# Substitutions in a minibinder against an SCO family protein

The binder covers a mixed surface on its target, an SCO family protein from the Terrabacteria group. A loop near the start of the target chain supplies aromatic and aliphatic side chains. Beside it, the end of a helix leads into a strand, offering backbone groups for hydrogen bonding, with charged residues nearby. The 83-residue binder meets this surface mainly with its β-strands.

Target sequence: MPGKMRLLFWLGLALLLAACQPYTFKGTEYPEGISAEDFTLTMTEGRPFRLSDQRGKIVLMFFGFTSCPDVCPTTLAEAKRIMEGLGDETENVRFVFITVDPERDTPEQLGQYVSNFHSEIIGLTGTPEELQTVFDAYGIYAAKVPLEGSAAGYTMEHTARVFLVDQDGRLRLSYAFGTPDEDILQDVQYLLR

Starting binder sequence: MSEIEEVEFEGLRLKIKGNAVVFEYRGERYILQIFRPRPRGDNVERVPQILSDESSVSYIREFPPGTSNEEIAKRVLREFLSQ

The predicted pose of the binder on its target:
Amino acid sequence: MPGKMRLLFWLGLALLLAACQPYTFKGTEYPEGISAEDFTLTMTEGRPFRLSDQRGKIVLMFFGFTSCPDVCPTTLAEAKRIMEGLGDETENVRFVFITVDPERDTPEQLGQYVSNFHSEIIGLTGTPEELQTVFDAYGIYAAKVPLEGSAAGYTMEHTARVFLVDQDGRLRLSYAFGTPDEDILQDVQYLLR
Amino acid sequence: MSEIEEVEFEGLRLKIKGNAVVFEYRGERYILQIFRPRPRGDNVERVPQILSDESSVSYIREFPPGTSNEEIAKRVLREFLSQ
Repeated sequence: MPGKMRLLFWLGLALLLAACQPYTFKGTEYPEGISAEDFTLTMTEGRPFRLSDQRGKIVLMFFGFTSCPDVCPTTLAEAKRIMEGLGDETENVRFVFITVDPERDTPEQLGQYVSNFHSEIIGLTGTPEELQTVFDAYGIYAAKVPLEGSAAGYTMEHTARVFLVDQDGRLRLSYAFGTPDEDILQDVQYLLR
Repeated sequence: MSEIEEVEFEGLRLKIKGNAVVFEYRGERYILQIFRPRPRGDNVERVPQILSDESSVSYIREFPPGTSNEEIAKRVLREFLSQ
């Protein structure tokens, strides 16, 4: 048969092979994927949130506090845009905001704070001991920094990254502060396929 | 509750709390995450990860059981600083 038919066949096969390129995540990947340590914390309305109950869903986690002047509201504004970009797929994604300042972040204040950004963002709290166990499991730094002459008395120095746990309960990715919400959304949409 | 330890090492001021180490280097803030061990023969495997806003470096290293987070941090940081 003519060489033009053989060329078209190999061009078609090459295009199919190119379409099978492995996906490259935008977030920072954890080598080999780490099994996410299970935990139970308290939602702001009082019900328990257990990480292992979220299998089949993607969980985005951020550690912050309501008195944070900059990083937390910026990150929650990005979370809002991610949840809006997901549309109907929001049922398959959880975004949790875990307080590093349980003394000041009462359930009422924390719940109102996160809901002002998006109704589906989940505020989580616990005892200081429960929270520190989670921080240790995920390598989170959180510490009070005293502020002399301040009515607040202290601020919190804390890890400002977003972490992604996939549908199988593996810690897959983290995102530095300032990562575009479009990049996080793209990774989430890929994992939902 | 874990306490904050402050340690000087190779010109760095390390703040250690639990499985996290915070330090500044060349005007940037870094966090070293020390994840939980998995058994690996007579040792345990750890995946220390050094992160900043601009970069990340992952390590996969084996340590004897009971190696302190400070010792793990110092070994990994020596490697990081030698680059």

All structures and binding effects described here are computed, and none has been measured. Each mutant is built on, and compared with, the best design so far, called the baseline. Substitutions always refer to the binder.

## K17→Y + F35→M

With K17→Y + F35→M introduced, the predicted affinity falls sharply. In the baseline, K17 on binder strand 2 lies against target Y141 and hydrogen-bonds to the backbone of target A142. F35, on strand 4, fills a hydrophobic patch formed by target Y30, I34, Y138 and L171.

The mutant cannot be placed reliably on the target, so its contacts are unknown. Tyrosine lacks the ammonium group of lysine, and methionine replaces a rigid ring with a flexible chain. Either could be costly, and the baseline is retained.

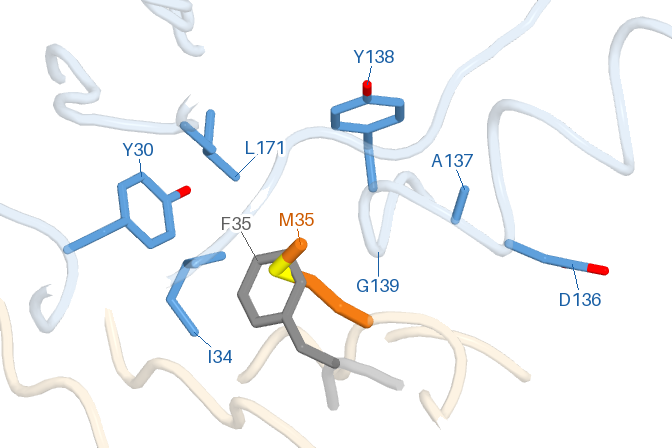
F35→M near target Y30, I34, Y138 and L171, with the old side chain in gray, the new one in orange and target residues in blue. Throughout, dashed lines are the polar contacts of just the one model drawn; the text counts only contacts that most of the models share.

## K15→R + R38→K

For K15→R + R38→K, predicted binding holds about level. Arginine at position 15, on strand 2, preserves the salt bridge to target E157 but gives up the lysine's contact with target Y141. Loop residue R38 only grazes target E32, and its replacement finds no lasting partner. The salt bridge from binder R36 to target E37 also disappears.

Both substitutions conserve charge, which may explain the tolerance. The baseline stays.

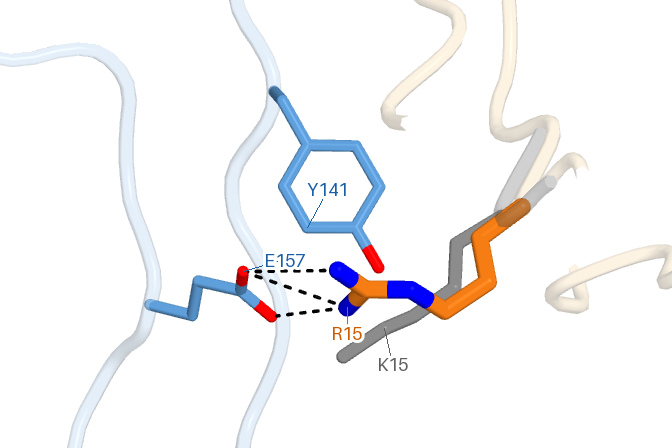
K15→R beside target Y141 and E157.

## F35→L + R36→K

Carrying F35→L + R36→K, the binder is expected to attach more firmly. Leucine keeps the contacts with target Y30, I34 and Y138, although it no longer reaches L171. In the adjoining binder loop, lysine pairs with target E37 just as arginine did.

The patch thus seems not to require an aromatic ring, and a compact, branched side chain may fit it well. The contacts do not explain the gain, however, and neither substitution can be credited alone. Both enter the baseline.

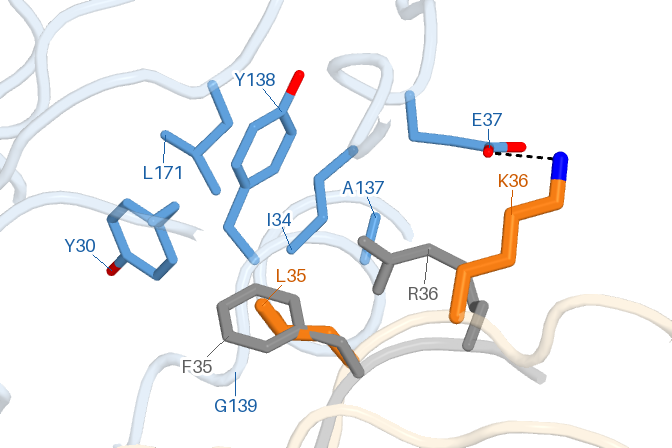
F35→L + R36→K with target Y30, I34, E37, Y138 and L171.

## M1→E + Q33→H

The M1→E + Q33→H mutant is likely to bind far less avidly than the baseline. Position 1, at the binder's terminus, has no persistent contact in either design. Q33, on strand 4, hydrogen-bonds to target Y30 and the backbone of target Y138, and rests against target G139.

Histidine keeps the backbone bond and touches Y30 and G139, but the hydrogen bond to Y30 is gone. Binder A20, L35 and V47 also lose contact with target I140, Y138 and I34, respectively. A rigid ring may be unable to match the reach of the glutamine amide, though a contribution from M1→E cannot be excluded. Neither is kept.

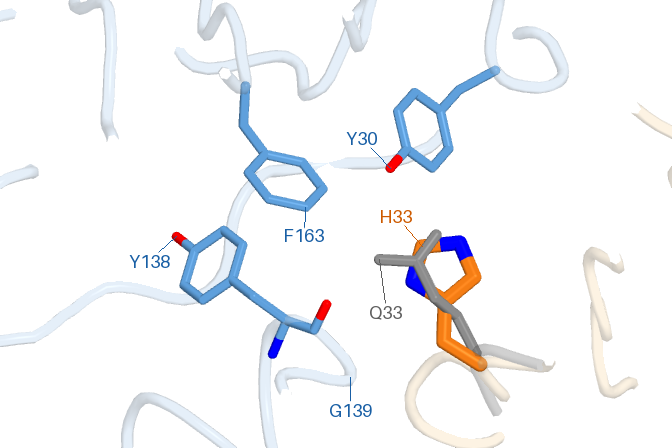
Q33→H among target Y30, Y138, G139 and F163.

## Q49→I

For Q49→I, the model expects binding to hold. Q49, on strand 5, lies against target Y30, whereas isoleucine makes no sustained contact. Its binder neighbor I50 meets Y30 instead, while binder V47 parts from target P31 and I34, and binder L51 from target R161.

The interface appears to rearrange without net benefit, so added hydrophobicity alone is not enough here. The baseline keeps glutamine.

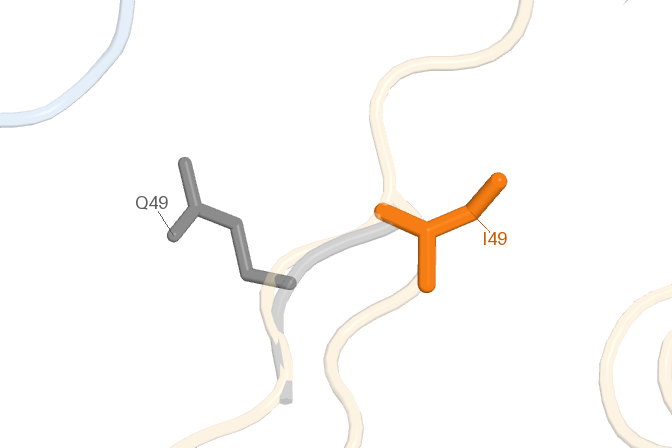
Q49→I, with the old binder superimposed on the new pose and no target residue near enough to be drawn.

## Q33→Y + Q49→R

With Q33→Y + Q49→R introduced, computed affinity drops steeply. Both glutamines contact target Y30 in the baseline, and no dependable binding arrangement emerges without them.

Tyrosine may be too bulky for the site where Q33 bonds to the target backbone, while arginine brings a charge close to target Y30 and P31. The two effects cannot be separated, and the mutant is set aside.

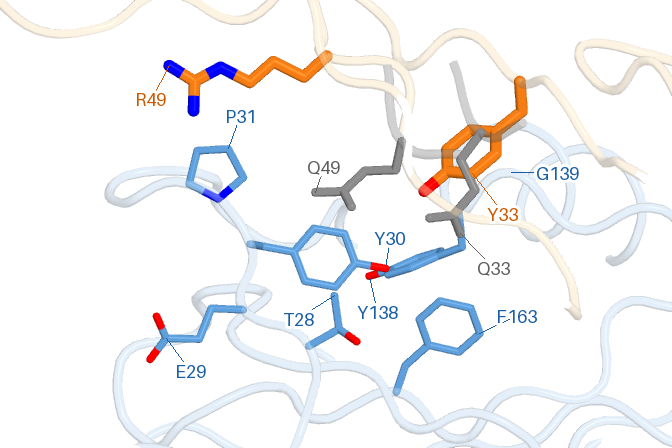
Q33→Y + Q49→R near target Y30, P31, Y138 and G139.

## S2→R + L35→Y

For S2→R + L35→Y, predicted binding worsens greatly, and the position of the binder becomes uncertain. S2, in the terminal loop, only brushes target Q132, whereas L35 sits against target Y30, I34 and Y138.

Phenylalanine was accommodated at position 35, so a ring as such is unlikely to be the difficulty. The tyrosine hydroxyl may lack room or a partner, although the new arginine could also contribute. The baseline is unchanged.

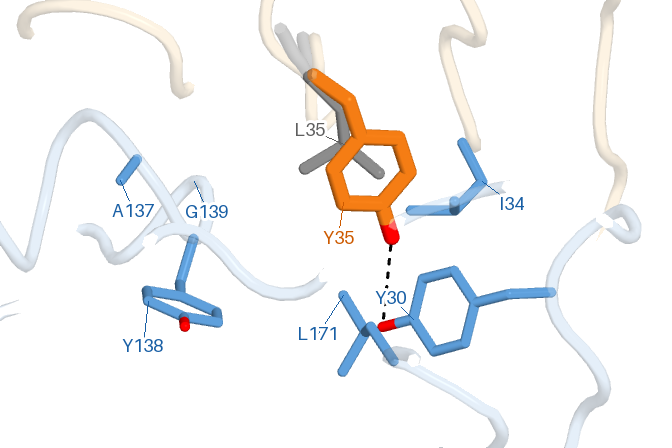
L35→Y facing target Y30, I34, Y138 and L171.

## N19→K + L35→R

Carrying N19→K + L35→R, the binder is expected to attach much less firmly. In the baseline, loop residue N19 touches target D136 and hydrogen-bonds to its backbone, and L35 occupies the hydrophobic patch.

The model finds no convincing complex for the mutant. Lysine might seem a good partner for an aspartate, but the existing bond is to the backbone and may depend on the shorter reach of asparagine. Arginine at 35 would meanwhile put a charge among nonpolar groups. Both are discarded.

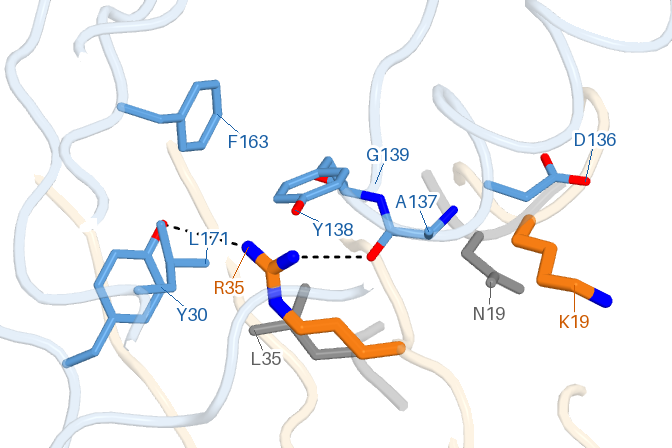
N19→K + L35→R with target Y30, D136, Y138 and L171.

## M1→F + A20→H

The M1→F + A20→H mutant is likely to bind far less avidly than the baseline. M1 has no stable target partner, but A20, on strand 3, fits closely against target G139, I140 and Y141.

No trustworthy placement is obtained. An alanine in such close contact probably leaves little room for a ring, making histidine the likelier cause, though it is not tested alone. The baseline stands.

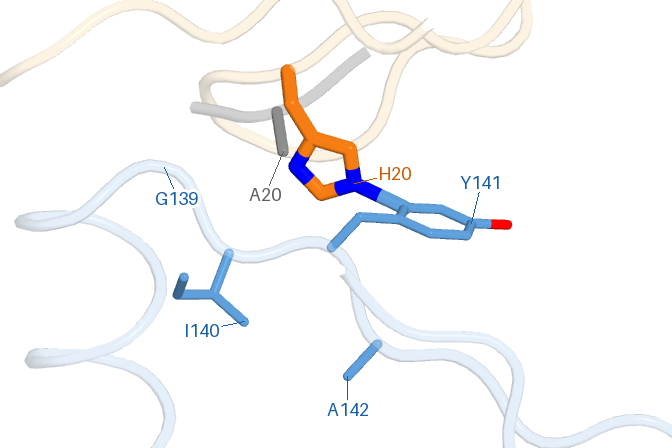
A20→H against target G139, I140, Y141 and A142.

## A20→F + Q33→S

For A20→F + Q33→S, the model expects binding to fall substantially, and it does not settle on a complex. The two original residues both meet target G139.

Phenylalanine could crowd the space that alanine fills, and serine is probably too short to span target Y30 and the Y138 backbone as glutamine does. Enlarging one side chain while shrinking the other brings no apparent compensation, and neither is carried forward.

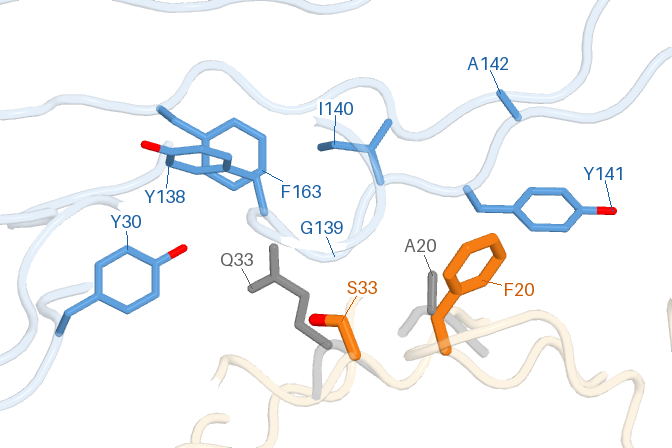
A20→F + Q33→S near target Y30, Y138, G139, I140 and Y141.

## K36→E + S56→F

With K36→E + S56→F introduced, predicted affinity falls a long way, leaving no well-defined binding mode. In the baseline, K36 forms a salt bridge with target E37, and S56, on strand 6, lightly touches target T28.

Glutamate would turn that attraction into repulsion, and phenylalanine adds considerable bulk at the rim of the interface. Either may be responsible. The baseline remains.

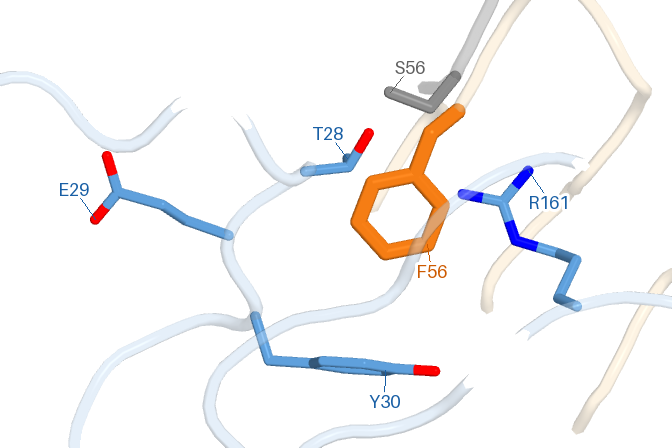
S56→F near target T28, E29, Y30 and R161.

## L35→M

For L35→M, modelled binding worsens markedly. Where leucine sits against target Y30, I34 and Y138, methionine makes only glancing contact with A137, Y138 and L171. Binder A20 also loses its contact with target I140.

This single substitution shows that the prediction is sensitive to shape as well as hydrophobicity. An unbranched, flexible chain seems to fill the patch less well than leucine or phenylalanine. Methionine may therefore also have contributed to the result for K17→Y + F35→M. Leucine stays.

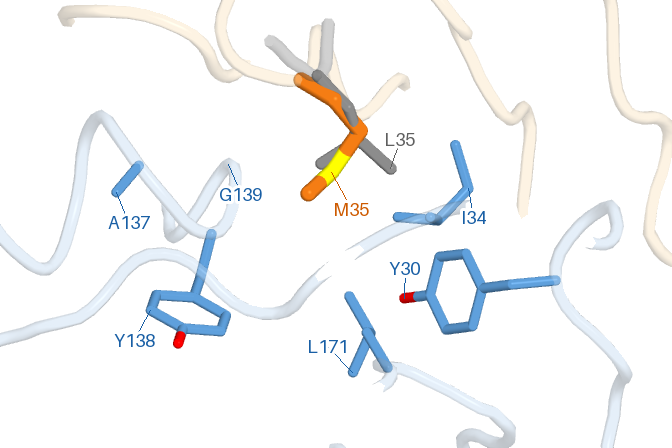
L35→M among target Y30, I34, A137, Y138 and L171.

## Q49→M

Carrying Q49→M, the binder is predicted to attach more firmly. Methionine maintains the contact with target Y30, and binder Q33 now lies against that tyrosine in addition to hydrogen-bonding to it.

Methionine has roughly the reach of glutamine with a nonpolar end, which plausibly suits an aromatic ring. Isoleucine, shorter and β-branched, lost this contact. The same amino acid can thus be unfavorable at position 35 and favorable at 49. Q49→M joins the baseline.

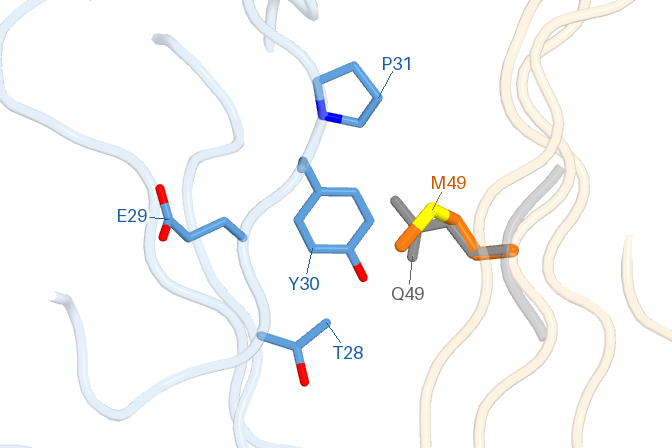
Q49→M beside target T28, E29, Y30 and P31.

## I31→D

The I31→D mutant is likely to bind about as well as the baseline. Isoleucine, on strand 4, touches target T159, and aspartate hydrogen-bonds to the same residue.

Threonine has both a methyl and a hydroxyl group, so it can partner either kind of side chain. The new bond may simply offset the lost packing and the cost of desolvating a charge. Isoleucine is retained.

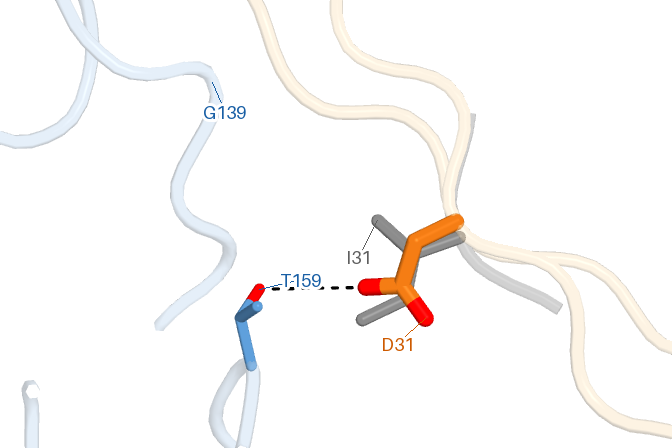
I31→D with target G139 and T159.

## I4→V + F80→W

For I4→V + F80→W, the model expects binding to rise. Loop residue I4 rests against target A143, while the smaller valine only skims A143 and Y141. Position 80, in the binder's helix, has no regular target contact with either side chain.

Elsewhere, binder R38 gains a hydrogen bond to target S35. The benefit may come from a small adjustment of the fold, but it cannot be assigned to either substitution. Both pass into the baseline.

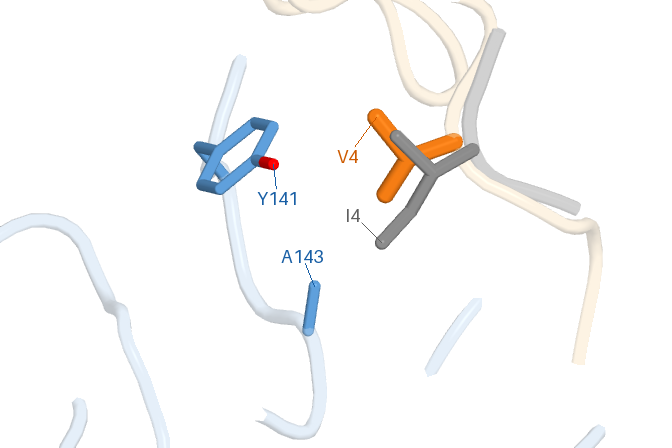
I4→V near target Y141 and A143.

## L32→M + E45→K

With L32→M + E45→K introduced, the predicted affinity rises. Neither position 32, on strand 4, nor position 45, on strand 5, holds a contact with the target before or after.

The new feature is a backbone-to-backbone hydrogen bond between binder R38 and target G33. Altered internal packing or surface charge might reposition that binder loop, but the contacts do not establish a cause. The pair is kept.

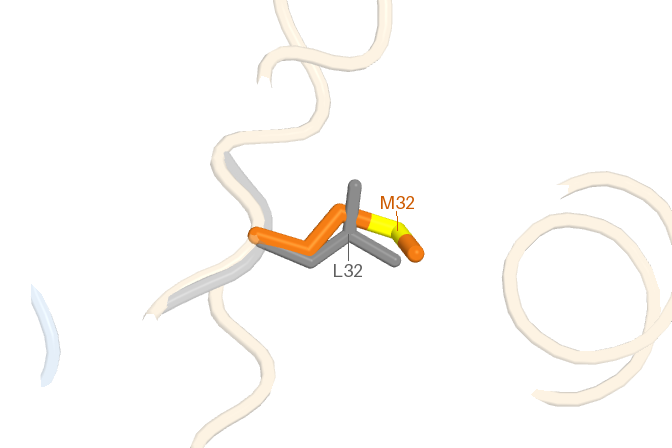
L32→M, with no target residue close enough to be drawn.

## The resulting design

The best design carries I4→V + L32→M + F35→L + R36→K + E45→K + Q49→M + F80→W. It is predicted to bind far better than the starting binder, and its interface is modelled with confidence.

Final binder sequence: MSEVEEVEFEGLRLKIKGNAVVFEYRGERYIMQILKPRPRGDNVKRVPMILSDESSVSYIREFPPGTSNEEIAKRVLREWLSQ

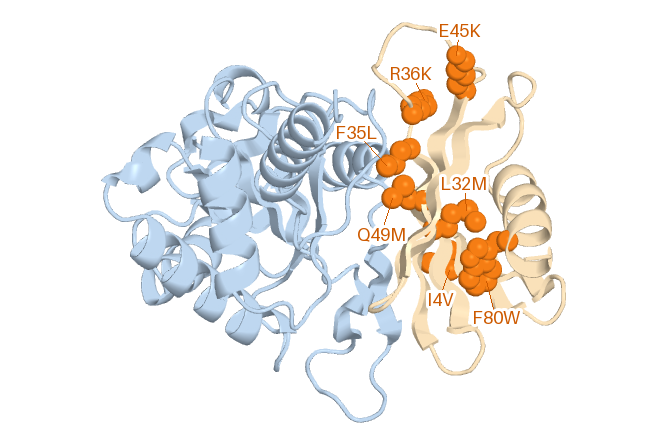
The final complex, with the target in pale blue, the binder in pale orange and side chains that differ from the start as orange spheres.

## What the target asks of a binder

The predictions favor a close fit around target Y30. This comes from leucine at binder position 35, a long nonpolar methionine at 49, and glutamine at 33, which bridges Y30 and the target Y138 backbone. Binder V47 and S58 cover the adjacent target P31, and the backbone of binder R38 bonds to target G33.

Along target residues 136 to 142, the favored design keeps a small alanine at binder position 20, with N19 and K17 bonding to the target backbone and V22 against target Y141. Positive side chains at binder positions 15 and 29 complement target E157. Position 31 accepts either isoleucine or aspartate.

The clearest choice to avoid is methionine at binder position 35. The predictions also disfavor tyrosine or arginine there, rings at 20, replacement of Q33, and an acid at 36, although these appear only in double mutants and the salt bridge from position 36 is not among the final contacts.